Interviewer: The target is the ATP synthase epsilon chain: MADTLKLEIVTPESKIYSEDVEMVTLPGSEGEAGIYPNHVPLMTQVQAGEIVVSRDGNEEIVAIGEGFAEVTGEHVAILTDNAANSGDIDEAAAEQAKAKAEQRLQEGGDISEDEARALNQAVLYSQAQIKAKRRKRG

The starting binder is a nanobody, numbered sequentially rather than by an antibody scheme: QLQLVESGGGLVQAGGSLRLSCTASGSTNAMGWFRQGPGKEREFVAVISRSGGSIYYVDSVKGRFTISRDNAKNTLYLQMNSLKSEDTAVYYCAAIEPGGSQFSYWGKGTRVTVSS

This is the structural model for those sequences.
């Protein structure tokens, strides 16, 4: 039985995380989902949010945009357009992006259902970036 | 109750092209193509969000395959170009029901055989 699984977080541009980990928690639309080694295979949609990674007795956080997770027994691939390790996060830019998306949602008006959904995901991604950056400093 | 029916599979020479289609009996959230080659586990090939704004491919097909959907027809497509023998597999259409997050509806598959 495997004690770890390979976690990869991949954007169209690059692979931003690739490590053997003990467990990963995914931000699902119906709540968080914990993935351990030997998990049954599944493919699921994920919301923008925090990937919480347990590795070497520590927790790491990676901010992701909405996407998909492919889970097999020893491997999890997170497929998303946006992902950031805490070291790469510009907190001020993330705060600004969050405020802009929130302002657009508050104005409402003629925004489509698809645009509203995209703005909500942008808020969630920005929040995840801020949390990941702040946890790294602590 | 959601039904998915694939079509377009067949025998094709390496380097050739095929276009797969999948018609759903109703509205879906995300959809995707998965495949199972001889002696292998099922793997994702491409997934596409409801709006079409998020599209992801397995590395081995990037640049060769294109996923698309027509929500007015409840139809999912996969354009497969520059086919290789390793693309030989049964291709399955899959869908996430509205409001869900997991691919829980699957077609019976369409066979693609790529000969050298």
């Amino acid at each position: 039985m495997a004690d770890t699984l390979k976690l990869e977080i991949v954007t169209p541009e690059s692979k931003i995380y690739s490590e053997d980990v003990e467990m990963v928690t995914l931000p699902g639309s119906e709540g968080e989902a914990g993935i351990y080694p030997n998990h049954v295979p599944l493919m699921t949609q994920v919301q923008a949010g925090e990937i919480v990674v347990s590795r070497d007795g520590n927790e790491e956080i990676v901010a992701i945009g909405e996407g998909f997770a492919e889970v097999t027994g020893e491997h999890v691939a997170i497929l998303t357009d946006n992902a950031a390790n805490s070291g790469d996060i510009d907190e001020a830019a993330a705060e600004q992006a969050k405020a802009k998306a929130e302002q657009r949602l508050q104005e409402g008006g003629d925004i489509s259902e698809d645009e509203a959904r995209a703005l909500n995901q942008a808020v969630l991604y920005s929040q995840a970036q801020i949390k990941a950056k702040r946890r790294k400093r602590g | 109750q959601l039904q998915l029916v694939e079509s377009g599979g067949g025998l094709v020479q390496a380097g050739g092209s095929l276009r797969l289609s999948c018609t759903a009996s109703g509205s879906t959230n995300a959809m995707g193509w998965f495949r199972q080659g001889p002696g292998k586990e099922r793997e994702f090939v491409a997934v596409i969000s409801r709006s079409g704004g998020s599209i992801y491919y397995v590395d081995s097909v990037k640049g060769r395959f294109t996923i698309s959907r027509d929500n007015a027809k409840n139809t999912l497509y996969l354009q497969m170009n520059s086919l290789k023998s390793e693309d030989t597999a049964v291709y399955y259409c899959a869908a996430i029901e509205p409001g869900g997050s997991q691919f829980s509806y699957w077609g019976k598959g369409t066979r693609v055989t790529v000969s050298s």

Where do they meet?

Designer: Mostly on the target's strands. Binder Val47 and Phe103 rest against target Met43 and Phe68, while binder Asn29 and Ser101 hydrogen-bond to target Gln45. Every structure and binding change here is computed, with none measured in the lab.

Interviewer: Is this binder improved by serine in place of Gly53 and histidine in place of Tyr56?

Designer: It appears so; predicted binding improves, and this becomes the parent sequence. Ser53 lightly touches target Glu66 and Asp81. His56 gives up tyrosine's hydrogen bond to the target's Asp81 backbone, but keeps the packing against Phe68, Leu79 and Thr80 and adds Pro12. Neither mutation can take the credit alone.

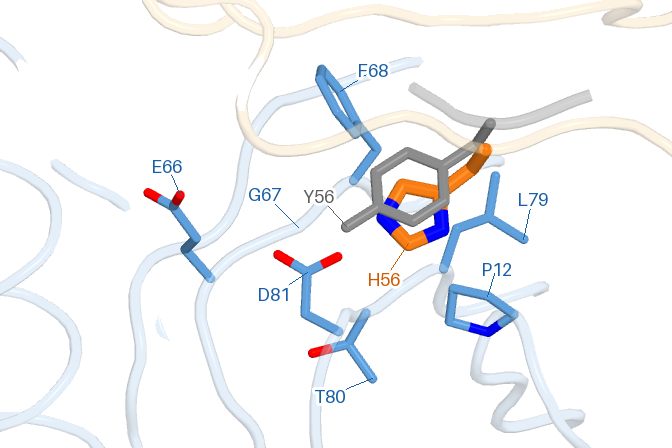
Histidine in place of Tyr56 near target Pro12, Phe68 and Asp81, with the old side chain gray, the new one orange and target residues blue. Only one of the repeated predictions is pictured each time, with dashes for its possible hydrogen bonds; the text goes by what most predictions agree on, which may be fewer bonds.

Interviewer: Does it bind better with asparagine in place of Ser49, valine in place of Ser54 and tyrosine in place of Gln102?

Designer: Yes, it is predicted to, and all three join the parent sequence. Ser49 and Gln102 only grazed the target. Now Asn49 hydrogen-bonds to target Glu66 and leans on Phe68, while Tyr102 lies against target Leu42 and Thr44. Val54 trades a hydrogen bond to target Asp81 for packing across Gly67, Phe68 and Leu79 through Asp81. The pose shifts, and binder His56 gains a hydrogen bond to target Glu70, as binder Gly99 and Ser101 do to target Ser29. Fuller surface coverage may explain the joint gain.

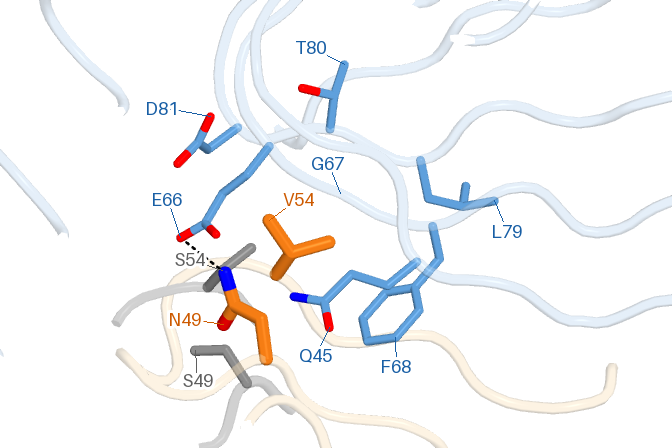
Valine in place of Ser54 and asparagine in place of Ser49, with target Glu66, Phe68, Leu79 and Asp81.

Interviewer: With valine in place of Ala30, would you call the binder stronger or weaker?

Designer: Far weaker, by prediction. Ala30 sits against target Phe68, its backbone hydrogen-bonded to target Gln45. Valine yields no reliable pose, so I can only infer that its branched side chain needs too much room.

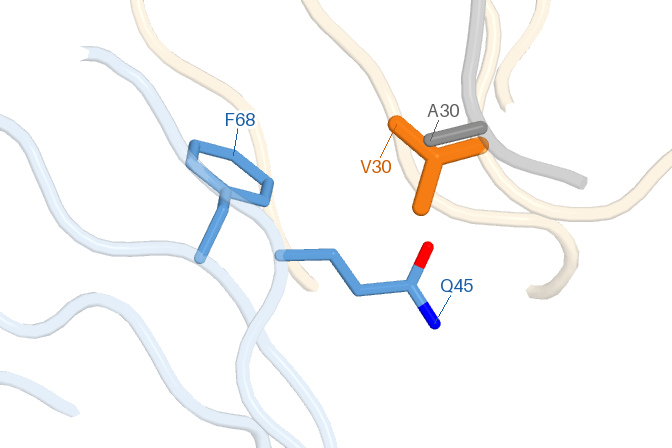
Valine in place of Ala30, with target Gln45 and Phe68.

Interviewer: Should leucine in place of Arg50, with alanine in place of Gly100, be adopted or avoided?

Designer: Avoided, since modelled binding drops. Leucine still touches target Arg117 and removes a like-charge pairing there, but forfeits the salt bridge to target Asp114. That loss may outweigh Ala100's backbone hydrogen bond to target Ser29, which glycine only brushed.

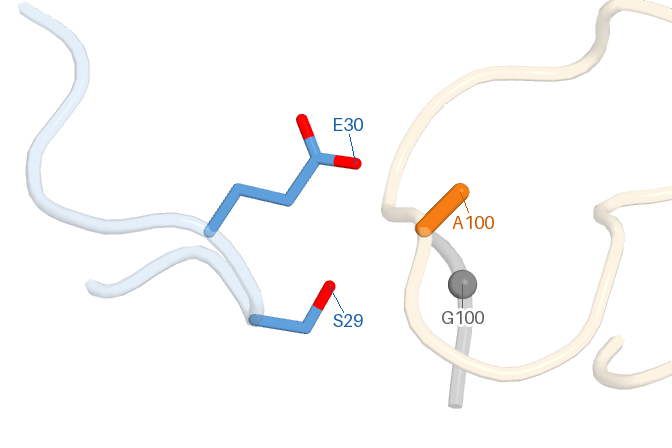
Alanine in place of Gly100, with target Ser29 and Glu30.

Interviewer: With threonine in place of Asn29 and leucine in place of Phe103, how does the binder compare with the parent sequence?

Designer: It is predicted to bind far worse. Thr29 loses asparagine's hydrogen bond to target Gln45, perhaps for lack of reach. Leu103 stays against target Met43 and even adds a backbone hydrogen bond, but binder His56 loses its bond to target Glu70. Either mutation could be responsible.

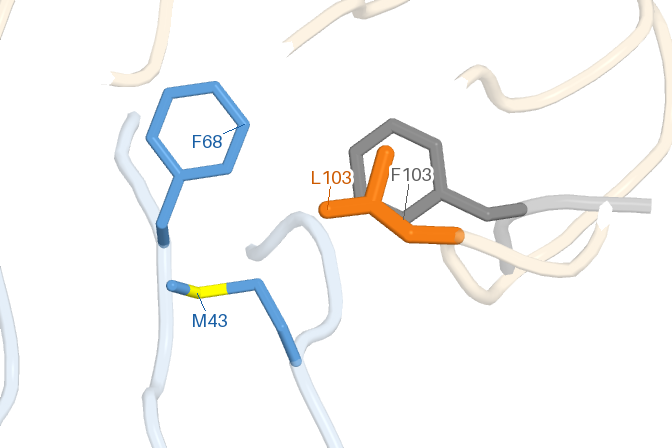
Leucine in place of Phe103, with target Met43 and Phe68.

Interviewer: Verdict on glutamine in place of Asn29, leucine in place of His56 and phenylalanine in place of Tyr102?

Designer: Highly detrimental, as modelled. Gln29 abandons the hydrogen bond to target Gln45 and rests on Arg117. Leu56 contacts target Met43 and Leu79 but cannot replace histidine's bond to Glu70. Phe102 preserves tyrosine's packing, so the lost polar contacts are the likelier cause.

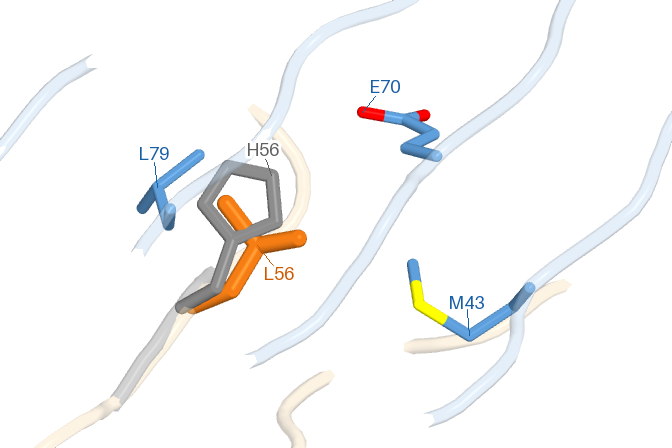
Leucine in place of His56, with target Met43, Glu70 and Leu79.

Interviewer: Is the binder improved by proline in place of Phe103?

Designer: It appears not; predicted binding worsens sharply. Proline scarcely reaches target Met43, where the ring used to pack. The pose shifts, breaking hydrogen bonds from binder Asn29 to target Gln45 and from binder Ser101 to target Ser29. Proline's constrained backbone may also distort the loop.

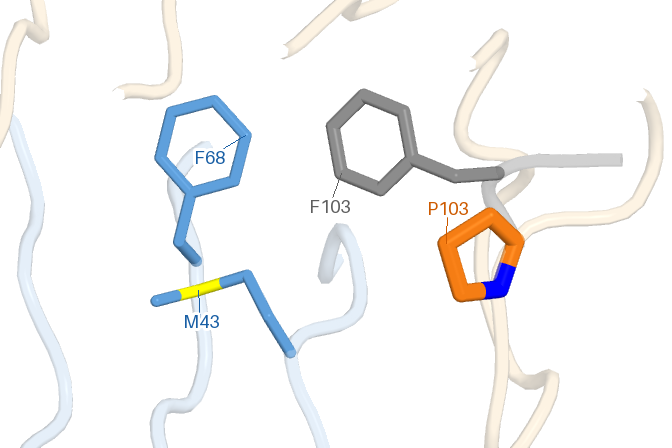
Proline in place of Phe103, with target Met43 and Phe68.

Interviewer: Does it bind better with tyrosine in place of Ile48, valine in place of Arg50 and threonine in place of Ile96?

Designer: No, far worse in the prediction, with no dependable pose. Both isoleucines made only glancing contact, whereas Arg50 paired with target Asp114. Losing that charge could matter, as could disturbing the nanobody's own packing.

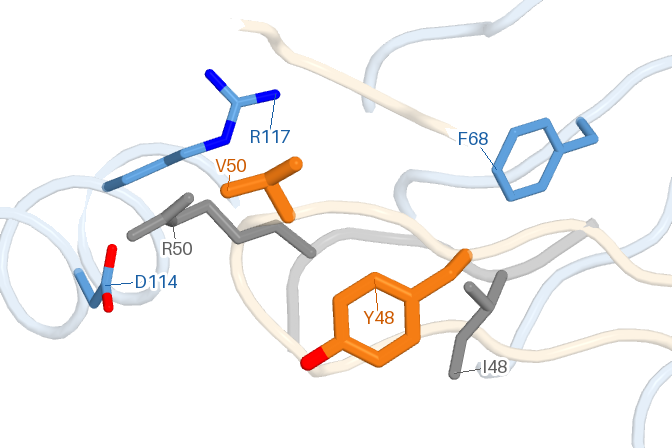
Valine in place of Arg50 and tyrosine in place of Ile48, with target Phe68, Asp114 and Arg117.

Interviewer: Would tyrosine in place of Gly100 and leucine in place of Phe103 make a stronger or weaker binder?

Designer: A much weaker one is expected. Gly100 lay just beside target Ser29 and Gln45, and Phe103 against target Met43. Tyrosine might crowd the loop, and Leu103 has appeared in a poor variant before, but no trustworthy pose emerges to settle it.

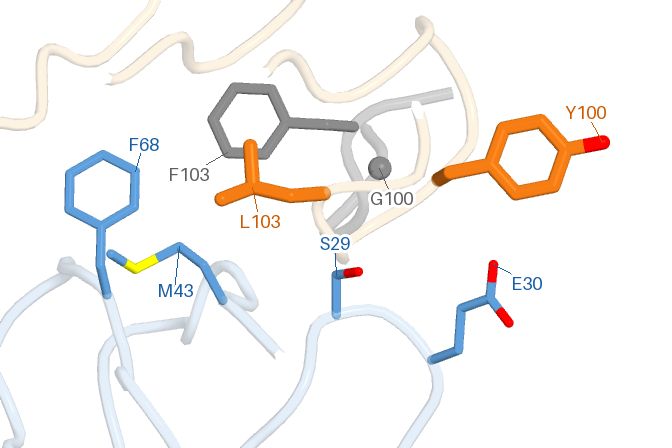
Leucine in place of Phe103 and tyrosine in place of Gly100, with target Ser29, Glu30, Met43 and Phe68.

Interviewer: Should we adopt or avoid arginine in place of Asn49, asparagine in place of Arg50 and tyrosine in place of Gly99?

Designer: Avoid the combination; computed binding falls steeply. The original residues bonded to target Glu66, Asp114 and Ser29, respectively. Moving the positive charge along by one position does not appear to compensate, though the binder's placement is too uncertain to show why.

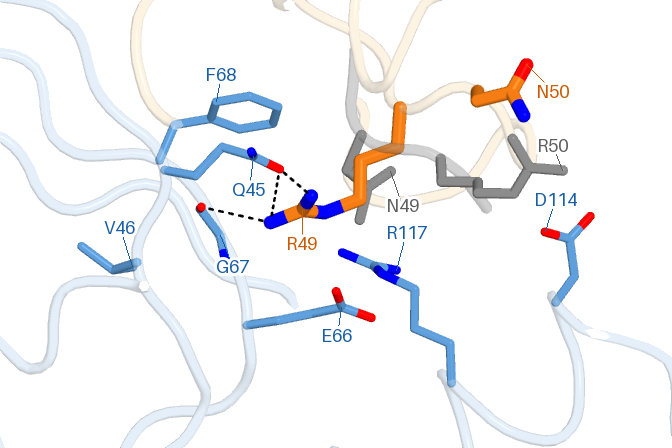
Arginine in place of Asn49 and asparagine in place of Arg50, with target Glu66, Phe68, Asp114 and Arg117.

Interviewer: With glycine in place of Ala30, how does the binder compare with the parent sequence?

Designer: It is predicted to bind better, and the mutation is carried forward. Gly30 keeps the backbone hydrogen bond to target Gln45. Alanine's contact with target Phe68 disappears, and binder Phe103 now packs there. Given the valine result, I infer that less bulk here lets the two rings meet.

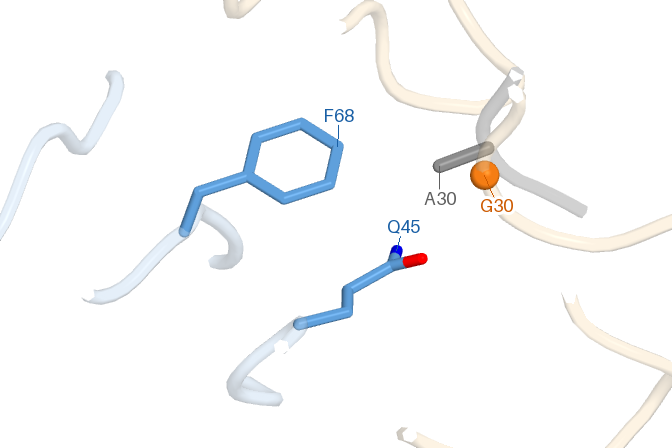
Glycine in place of Ala30, with target Gln45 and Phe68.

Interviewer: Verdict on leucine in place of Ile48 and aspartate in place of Arg50?

Designer: Strongly detrimental to predicted binding. Leu48 only skims target Phe68, as isoleucine did. Asp50 exchanges the salt bridge to target Asp114 for one to Arg117, while binder Val54 loses its packing against target Gly67 and Thr80. The two bridges may not be interchangeable, although leucine could share the blame.

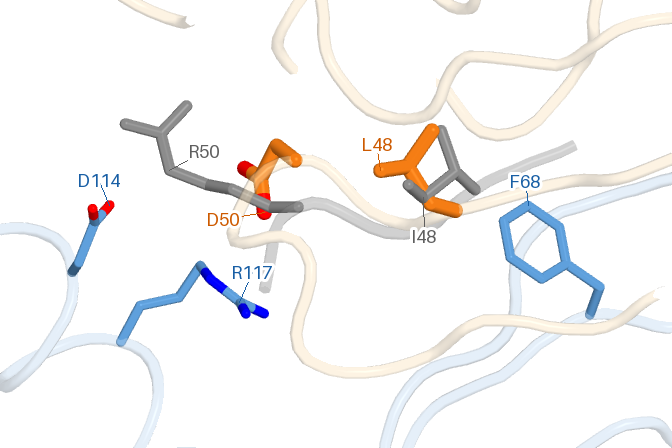
Aspartate in place of Arg50 and leucine in place of Ile48, with target Phe68, Asp114 and Arg117.

Interviewer: Is the binder improved by glutamine in place of Gly99?

Designer: It appears not; modelled binding hardly changes, so the parent sequence stays. The hydrogen bond to target Ser29 survives, presumably because it uses the binder's backbone. Binder Arg50 stops packing against target Arg117, at no evident cost.

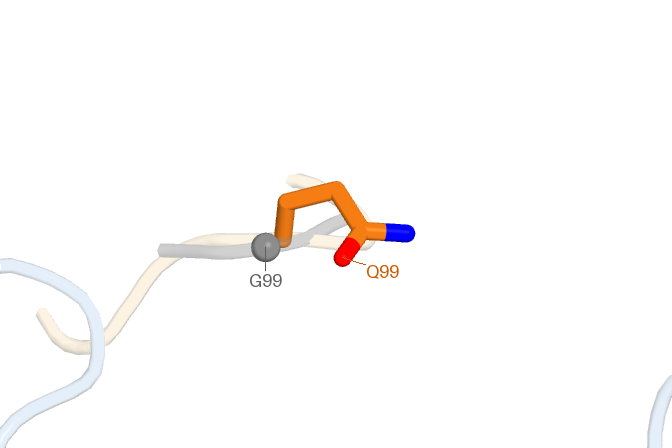
Glutamine in place of Gly99, with no target residue near enough to draw.

Interviewer: Does it bind better with asparagine in place of Ser51?

Designer: No, the prediction is about the same, and serine stays. Neither residue makes lasting contact with the target, which probably explains the indifference.

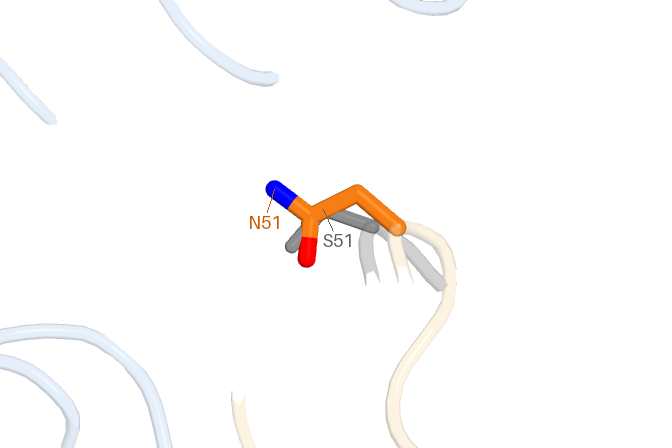
Asparagine in place of Ser51, with no target residue close enough to show.

Interviewer: With tyrosine in place of Ser53 and serine in place of Ile96, is the binder stronger or weaker?

Designer: Much weaker, as computed. Ser53 hydrogen-bonded to target Asp81, whereas tyrosine finds no stable partner. Ser96 replaces packing against target Gln45 with a hydrogen bond, but binder Ser101 loses a bond to that residue's backbone, and binder Val54 and Tyr102 lose some packing. The pair seems to unsettle neighbouring contacts.

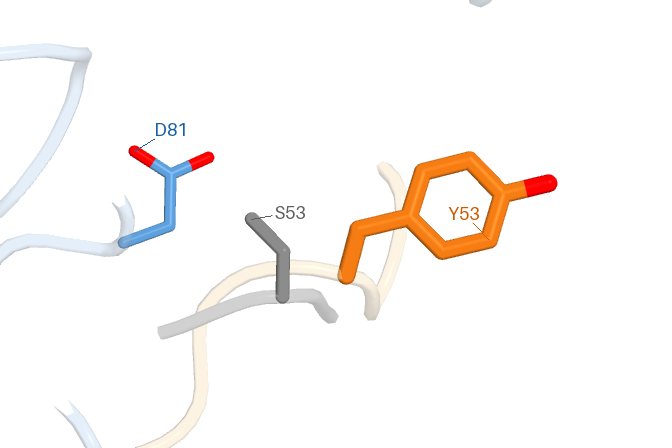
Tyrosine in place of Ser53, with target Asp81.

Interviewer: Which design is best overall?

Designer: The one carrying Gly30, Asn49, Ser53, Val54, His56 and Tyr102: QLQLVESGGGLVQAGGSLRLSCTASGSTNGMGWFRQGPGKEREFVAVINRSGSVIHYVDSVKGRFTISRDNAKNTLYLQMNSLKSEDTAVYYCAAIEPGGSYFSYWGKGTRVTVSS

It is predicted to bind far better than the start, with a confidently modelled interface.

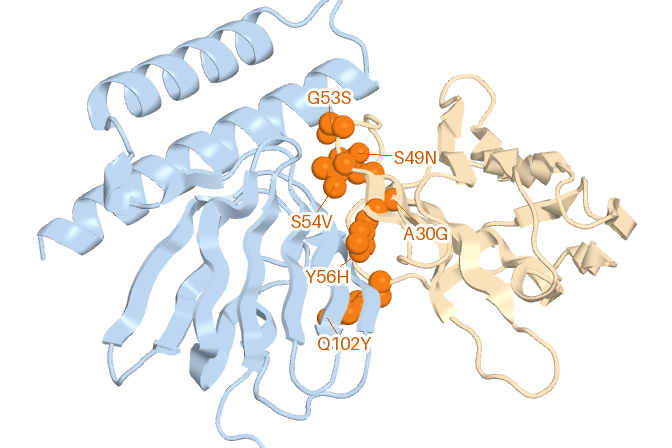
The whole final complex, with the target pale blue, the binder pale orange and side chains that differ from the start as orange spheres.

Interviewer: What does this target want from a binder?

Designer: The predictions favor hydrophobic and aromatic cover for its strands, with binder Phe44, Val47, Val54, Tyr102 and Phe103 spread over target Leu42, Met43, Phe68 and Leu79. Around that patch they favor polar partners: binder Asn29 for target Gln45, Asn49 for Glu66, Ser53 for Asp81, His56 for Glu70, Ser101 for Ser29, and a positive Arg50 for Asp114. Most of these were never changed alone, so their individual worth is inferred.

Binder position 30 does best as glycine, while 51 tolerates asparagine and 99 glutamine. The predictions most directly disfavor valine at 30 and proline at 103, and they also go against every combination tried that replaces Asn29, Arg50 or Phe103.